Side-chain requirements of a minibinder for a histidine-containing phosphotransfer protein

The starting design is a helical minibinder of 74 residues that rests mainly by its third helix against a histidine-containing phosphotransfer protein from Pentapetalae. All structures and binding effects described here are computed, and none has been tested experimentally.

Target sequence: MENQKKRQAAYMKRSLLDQGYLDEQFIHLEELQDDANPNFVEEVVKLYYTDSARYVRNIELALENGPYDFARLDNMMYQFKGSSSSIGARRVKRHCSQFQEYCNAKNIEGCRNTFQEVKQEYDTLKTKLETYFQMER

Starting binder sequence: PSMRLRAMTTRQLRKEIARLKAEIARLHAIIANKKEDSPVRFQAKLQYLQDIFVLEEEIEALEEKLAAGEDDDQ

Structure prediction before any mutation:
């Protein structure tokens, strides 16, 4: 049973990396886990969930009504991109970058469409990571 | 002298990108070698992750300039 759970968790992590849900930064996160911080990876990922909920809410509100402040939208997405980068959330990061390109182009429809993609990728990643950490227990 | 700061050559861009990548590698090594225990150590780990992100964004910006300059070097 424990060997089977270990194999399942290892397989799922490999799948997340191969499909690009995670990148090598997640491996660096695991390397930081030690006796001083024995749950470091999961703790950082939980902070990411809390921060991401706030970023998503604030960006969504800023996109609802004009006039639009593209510099502010870009800055909020930059912060979300930074949190995503810290855990290796490669797919989320890519969509954050695309959103910032639309901010630079002052293209509000591109921002809105890409923001929906960011939310979808984030929700998918969160579900997969929650499953992964269940296996890791 | 001050005009040099405005126009980096392809060689200067590659050198700066390499320097930033080496700094990222140094930060990873420092974090990996930290000793056990301390709330400061947890916060230091978080700060290193943020510092790496900022360096990666700088590299992306320089790589963008490099790609634009290489198109002009035809």
């Amino acid at each position: 049973m424990e060997n089977q759970k270990k194999r399942q968790a290892a397989y799922m992590k490999r799948s997340l990396l191969d499909q690009g849900y995670l990148d090598e930064q997640f491996i660096h996160l695991e390397e930081l886990q030690d006796d001083a911080n024995p749950n470091f990876v999961e703790e950082v990922v939980k902070l990411y969930y809390t921060d991401s909920a706030r970023y998503v809410r604030n960006i969504e509100l800023a996109l609802e009504n004009g006039p639009y402040d593209f510099a502010r939208l870009d800055n909020m997405m930059y912060q979300f991109k930074g949190s995503s980068s810290s855990i290796g959330a490669r797919r989320v990061k890519r969509h954050c970058s695309q959103f910032q390109e639309y901010c630079n182009a002052k293209n509000i429809e591109g921002c809105r469409n890409t923001f929906q993609e960011v939310k979808q990728e984030y929700d998918t990643l969160k579900t997969k990571l929650e499953t992964y950490f269940q296996m890791e227990r | 002298p001050s005009m040099r700061l405005r126009a980096m050559t392809t060689r200067q861009l590659r050198k700066e990108i390499a320097r930033l990548k080496a700094e990222i590698a140094r930060l990873h090594a420092i974090i990996a070698n930290k000793k056990e225990d301390s709330p400061v150590r947890f916060q230091a780990k978080l700060q290193y992750l943020q510092d790496i992100f900022v360096l990666e964004e700088e590299i992306e910006a320089l790589e963008e300039k490099l790609a634009a300059g290489e198109d002009d070097d035809q």

The binder's Phe42, Lys45, Leu46 and Leu49 gather around target Phe40, while its Phe53 and Glu57 lie against target Tyr78 and Lys81. Its second helix meets target His28 and Leu32. Each binder mutant is compared with the reference, the best design so far, and its edits carry forward only if it becomes the new reference.

F42N+K45N replaces Phe42, which rests on target Asn37, Phe40 and Glu43, and Lys45, which touches target Phe40, pairs with Asp34 and hydrogen-bonds to Asn37 and the Leu32 backbone. This mutant is predicted to underperform the reference by far. It has no reliable placement, perhaps because two short amides cannot cover the same surface.

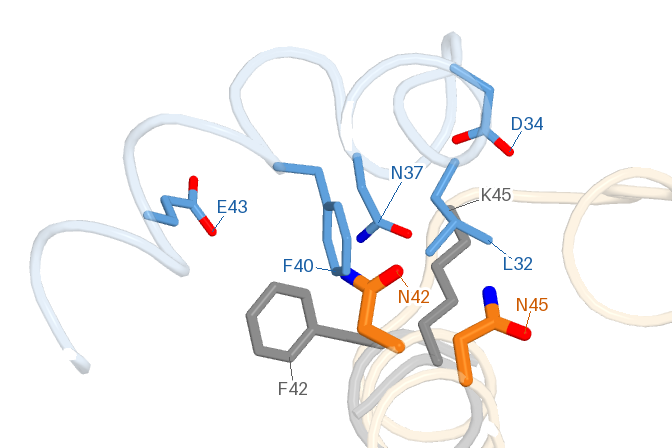
F42N+K45N near target Leu32, Asp34, Asn37, Phe40 and Glu43, with old side chains gray, new ones orange and target residues blue. These views use one predicted model apiece and draw its polar contacts as dashes; some don't hold up in repeat predictions, and the text doesn't count them.

F42L alters only the ring lying on target Asn37, Phe40 and Glu43. The predicted grip loosens greatly. No dependable complex emerges, suggesting that hydrophobicity alone is insufficient and that this site favors a broad aromatic face.

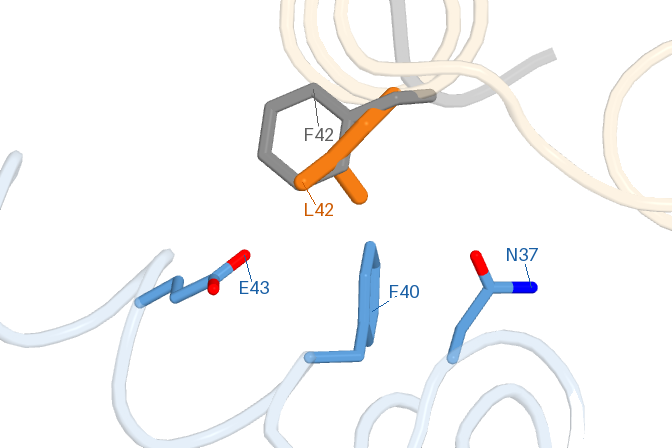
F42L beside target Asn37, Phe40 and Glu43.

H28Y+I52V+E60R changes residues that respectively touch target His28, graze Gln25 and pair with Lys81. Modeled binding deteriorates. Binder Tyr28 hydrogen-bonds to target Gln25, but Arg60 brings a positive charge near target Lys81, and some packing by binder Phe42, Lys45 and Leu46 disappears. Repulsion may contribute, although its effect is not isolated.

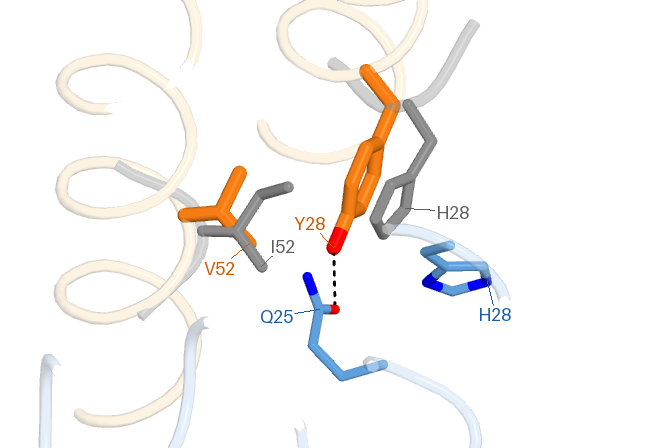
H28Y+I52V beside target Gln25 and His28.

E36W+F53I removes an acid near the like-charged target Asp35 and the ring covering target Tyr78, Lys81, Gly82 and Ser85. The mutant falls far below the reference in predicted binding. Its position becomes uncertain, and losing the ring may outweigh any relief of repulsion, though the tryptophan could also interfere.

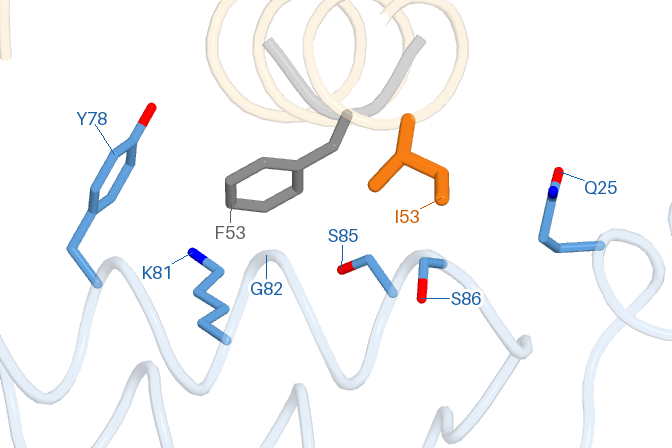
F53I with target Tyr78, Lys81, Gly82 and Ser85.

R11K+V54E changes Arg11, which has no lasting target contact, and Val54, which brushes target Tyr78. The computed grip tightens, making this the reference. Lys11 remains uninvolved and Glu54 still only brushes the tyrosine, while binder Tyr48 gains packing on target Leu32. The edited residues' own contacts do not explain the gain.

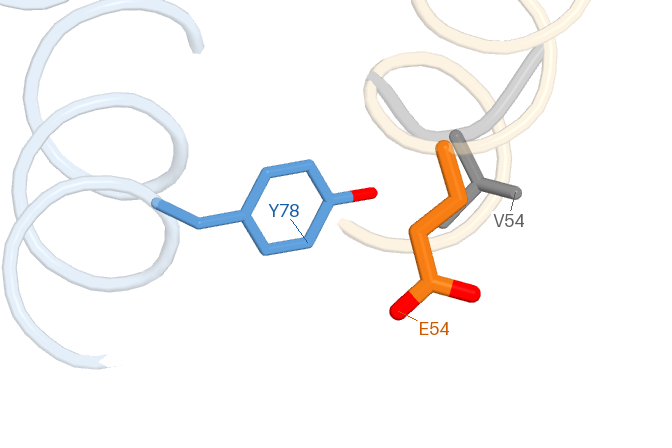
V54E beside target Tyr78.

K45L replaces the lysine that engages target Leu32, Asp34, Asn37 and Phe40. Predicted binding deteriorates sharply, and the binder finds no convincing position. Leucine cannot supply the salt bridge or side-chain hydrogen bonds, and its branched shape may fit poorly where a slender chain lay.

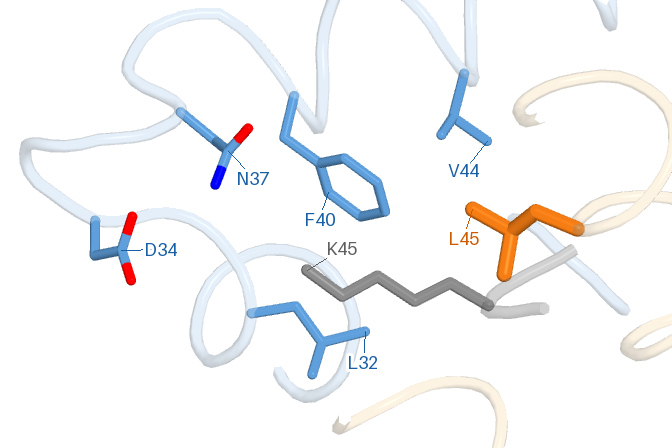
K45L among target Leu32, Asp34, Asn37 and Phe40.

K34P+I52Q edits a loop residue and a third-helix residue, neither in steady contact with the target. The mutant is predicted to outperform the reference and replaces it. Gln52 hydrogen-bonds to target Gln25, Pro34 grazes target Asp34, and binder Ile31 eases off target Leu32. Either the pairing of amides or a stiffer loop could account for the benefit.

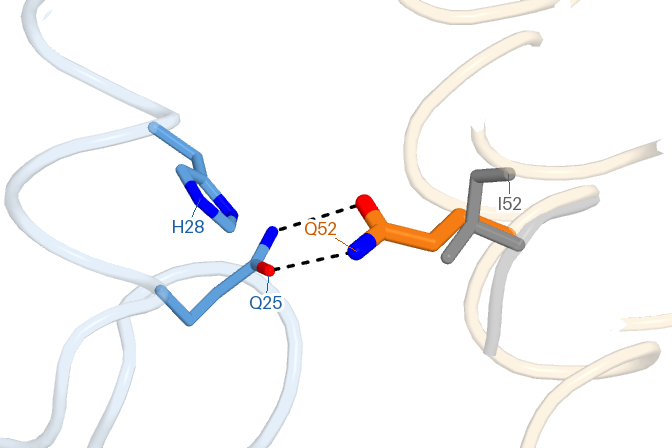
I52Q beside target Gln25 and His28.

A32Q+F53R+E60N replaces the ring on target Tyr78, Lys81, Gly82 and Ser85, along with residues that skim target Leu32 and Lys81. The modeled grip loosens severely, leaving no trustworthy arrangement. Arginine plausibly suits a patch containing a lysine poorly, but the three effects cannot be separated.

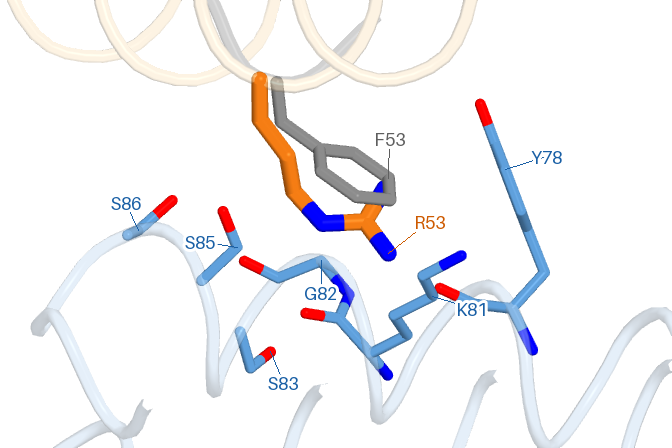
F53R with target Tyr78, Lys81, Gly82 and Ser85.

R41I changes an arginine that only just reaches target Asn37. Computed binding deteriorates greatly, and the placement becomes unreliable. So faint a contact does not explain so large a loss.

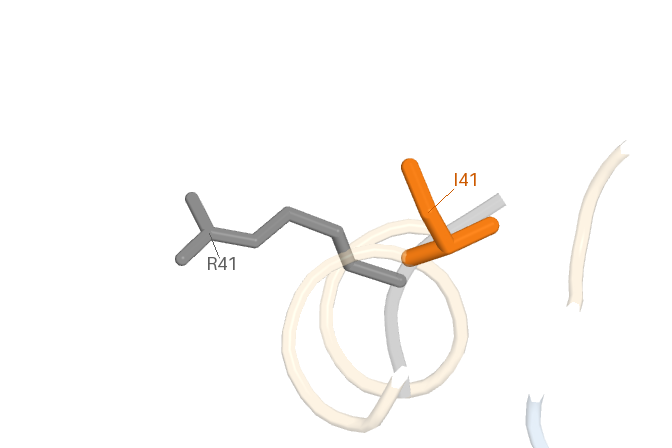
R41I on the binder.

F53L alone exchanges the ring over target Tyr78, Lys81, Gly82 and Ser85 for a smaller hydrophobic group. The mutant trails the reference by far in predicted binding and has no well-defined complex. Glycine leaves a shallow opening on a helix surface, which a flat ring probably covers better than a branched chain.

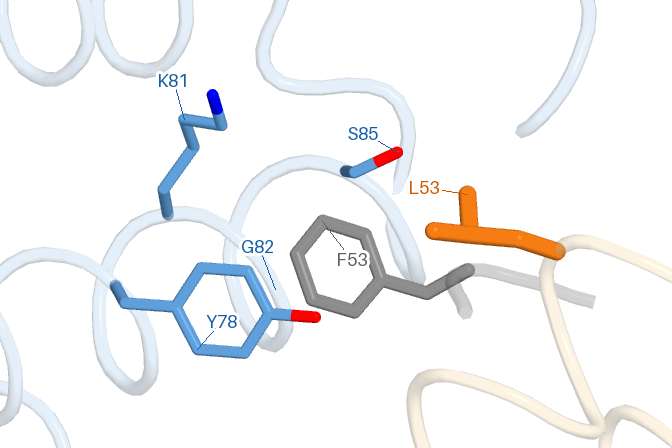
F53L against target Tyr78, Lys81, Gly82 and Ser85.

I31D puts an acid where isoleucine lightly touches target Leu32. The predicted grip loosens. Asp31 makes no lasting contact, and binder Lys45 loses packing on target Asn37, although binder Ser38 and Arg41 gain contacts with that target loop. A charge may be unwelcome at this hydrophobic edge.

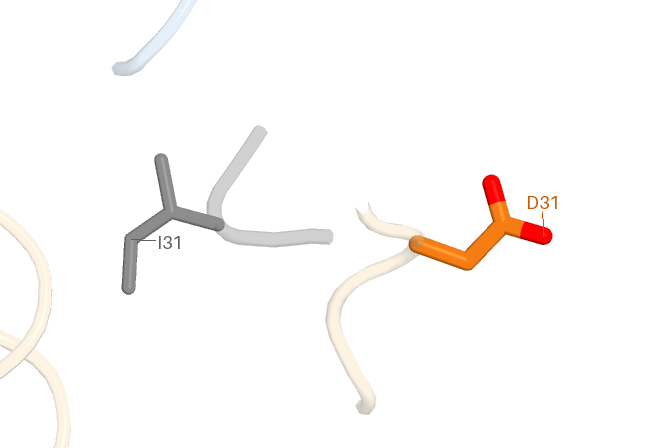
I31D on the binder.

F42Q+Q52Y+F53L alters the ring spanning target Asn37, Phe40, Glu43, Val44 and Leu47, the amide bonded to target Gln25, and the ring over target Gly82. Modeled binding deteriorates steeply, with no credible docking. F53L is already damaging alone, so little can be inferred about its companions.

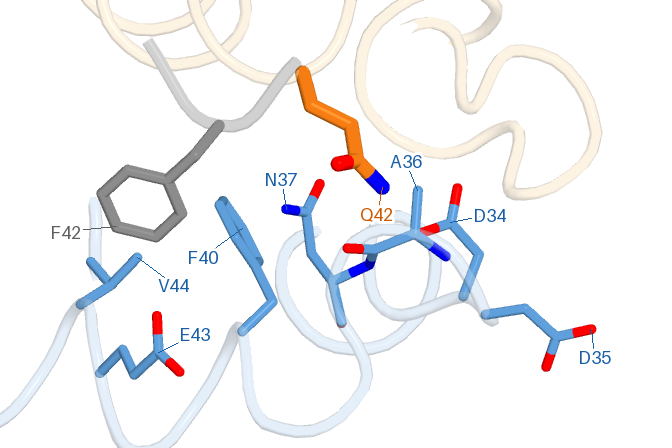
F42Q near target Asn37, Phe40, Glu43 and Val44.

K45M removes the charged group that bonds to target Asp34, Asn37 and the Leu32 backbone. This mutant is expected to outperform the reference and takes its place. Met45 retains only packing on target Phe40, binder Phe42 loses some contacts, and Gln52 releases target Gln25. However, binder Ser2 now meets target Tyr78, and Met3 touches target Ala71 and bonds through its backbone to target Asp74. Unbranched methionine may fit where leucine does not, with the new N-terminal contacts offsetting the lost bonds.

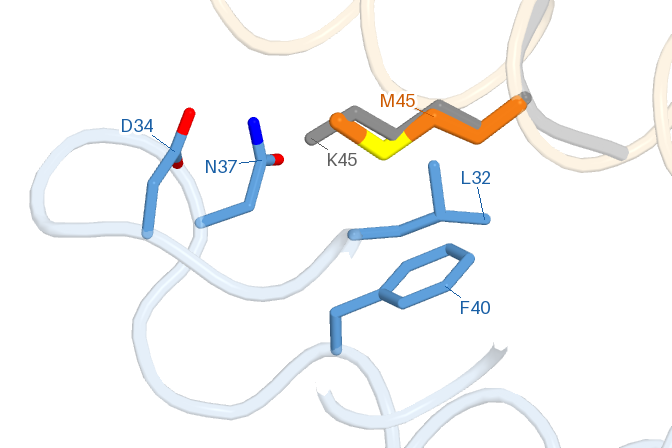
K45M among target Leu32, Asp34, Asn37 and Phe40.

V40E+M45K changes a valine without steady target contact and the methionine on target Phe40. The computed grip loosens greatly. Lys45 recovers its polar network and Glu40 finds no partner, while the new contacts of binder Ser2 and Met3 vanish. Their loss may matter more than the recovered bonds.

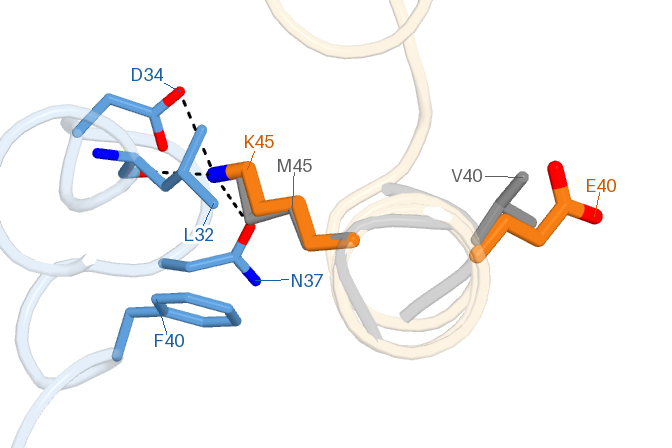
V40E+M45K with target Leu32, Asp34, Asn37 and Phe40.

P1L+R6K changes Pro1, which grazes target Glu101, and Arg6, which pairs with that acid and touches target Asn104. Predicted binding holds about steady, and the reference stays. Lys6 keeps the packing without the salt bridge, the Leu1 backbone bonds to target Asn104, and binder Tyr48 engages target His28. Gains and losses appear to cancel.

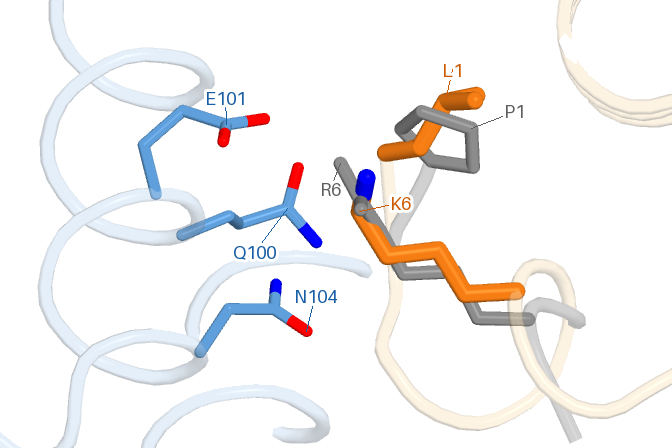
P1L+R6K near target Gln100, Glu101 and Asn104.

L46S+E54L replaces a leucine lying on target Leu47 and a glutamate that now touches and hydrogen-bonds to target Tyr78. The mutant is predicted to underperform the reference by a wide margin. Ser46 loses steady contact, while Leu54 touches the tyrosine without bonding. Reduced hydrophobic burial, the missing bond or both may be responsible.

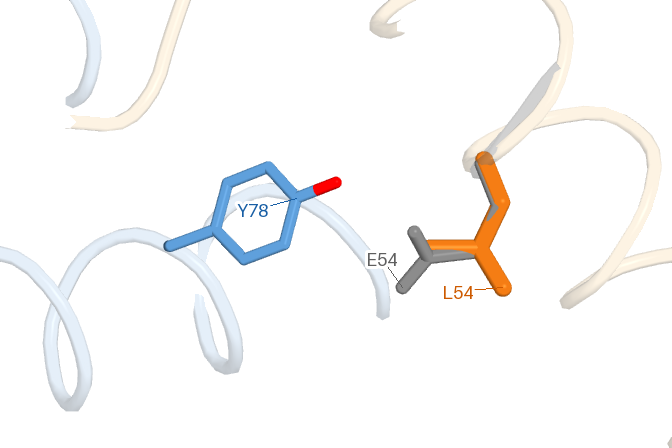
E54L beside target Tyr78.

K21E+E23D+M45K changes two second-helix residues lacking steady target contacts and the methionine on target Phe40. The modeled grip tightens, and this becomes the reference. Lys45 regains its network, and binder Ser38, Arg41 and Phe42 add contacts at target Ala36 and Asn37, although binder Leu5 and Glu54 leave target Tyr78. Unlike in V40E+M45K, binder Ser2 and Met3 stay engaged, which may explain the different result. Glu21 and Asp23 remain off the interface, so any contribution from them is presumably indirect.

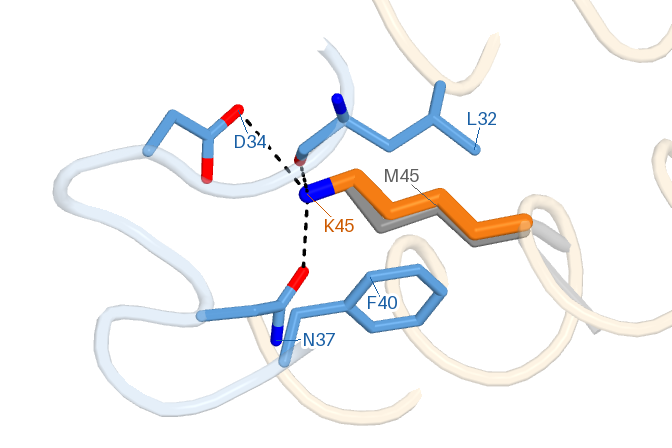
M45K among target Leu32, Asp34, Asn37 and Phe40.

R41I+F42K removes an arginine now paired with target Asp34 and resting on Ala36, together with the ring on target Asn37, Phe40 and Glu43. Computed binding deteriorates sharply. Lys42 touches target Phe40 and pairs with Glu43, but Ile41 is disengaged, the binder shifts, and its Ser2 and Met3 lose packing. The new salt bridge apparently cannot compensate.

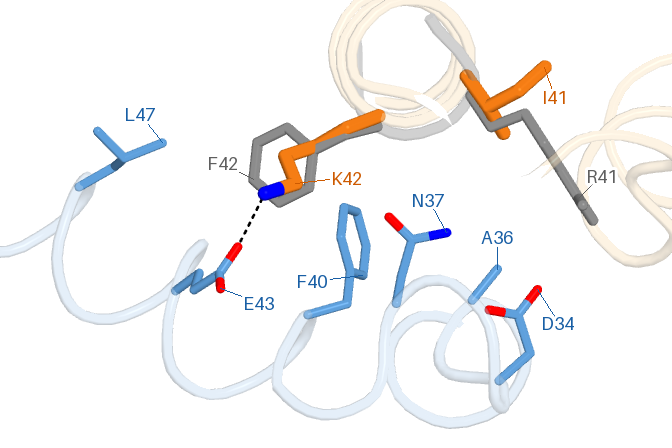
R41I+F42K near target Asp34, Ala36, Asn37, Phe40 and Glu43.

R4L+S38N+F53V changes an arginine skimming target Asp74, a serine bonded to target Ala36 and Asn37, and the ring over target Gly82. The mutant falls far short of the reference in predicted binding and cannot be placed with confidence. Losing the ring is a likely cause, given F53L, though the other edits may add to it.

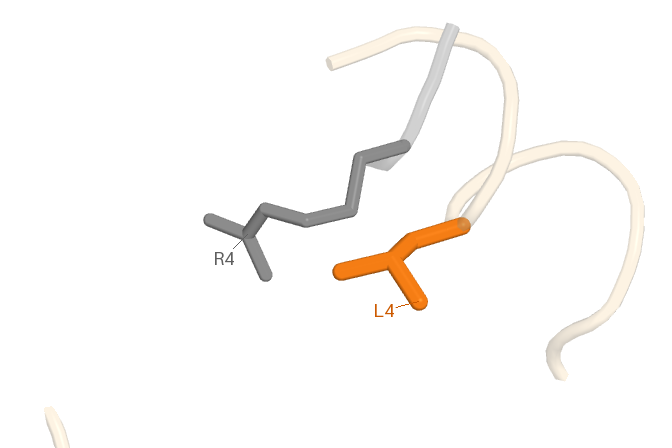
R4L on the binder.

The best design overall carries R11K+K21E+E23D+K34P+I52Q+V54E, with its original Lys45 restored. It is predicted to bind far better than the starting design, through a confidently modeled interface.

Final binder sequence: PSMRLRAMTTKQLRKEIARLEADIARLHAIIANPKEDSPVRFQAKLQYLQDQFELEEEIEALEEKLAAGEDDDQ

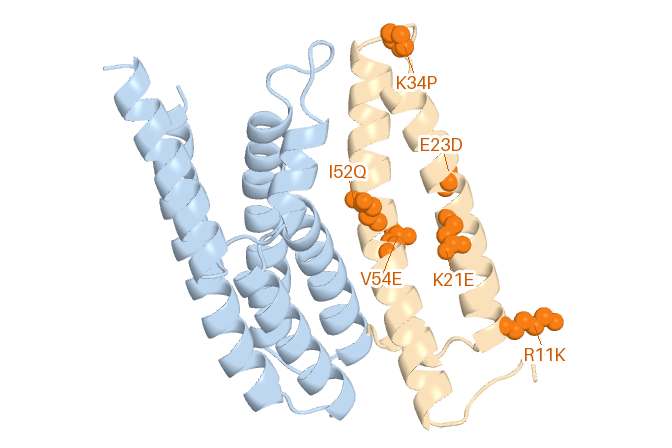
The final complex, with the target pale blue, the binder pale orange and side chains that differ from the start as orange spheres.

The predictions favor a binder helix with two phenylalanines, Phe42 against target Phe40 and Phe53 over target Tyr78, Lys81, Gly82 and Ser85. Between them, binder Leu46, Tyr48 and Leu49 cover a hydrophobic patch formed by target Leu29, Leu32, Phe40 and Leu47. Binder position 45 appears to need a long, unbranched chain, either lysine or methionine, and does best when the binder's Ser2 and Met3 also hold the target. Polar partners line the edges of the best model, where binder Ser38 meets target Asn37, Arg41 meets target Asp34, Gln52 meets target Gln25, and Glu56 and Glu57 meet target Lys93 and Lys81, respectively.

The predictions disfavor leucine at binder positions 42, 45 and 53, isoleucine at 41 and aspartate at 31. With less certainty, because the evidence comes from combined edits, they also argue against a small polar residue at binder position 46, an acid at 40 and positive charge close to target Lys81.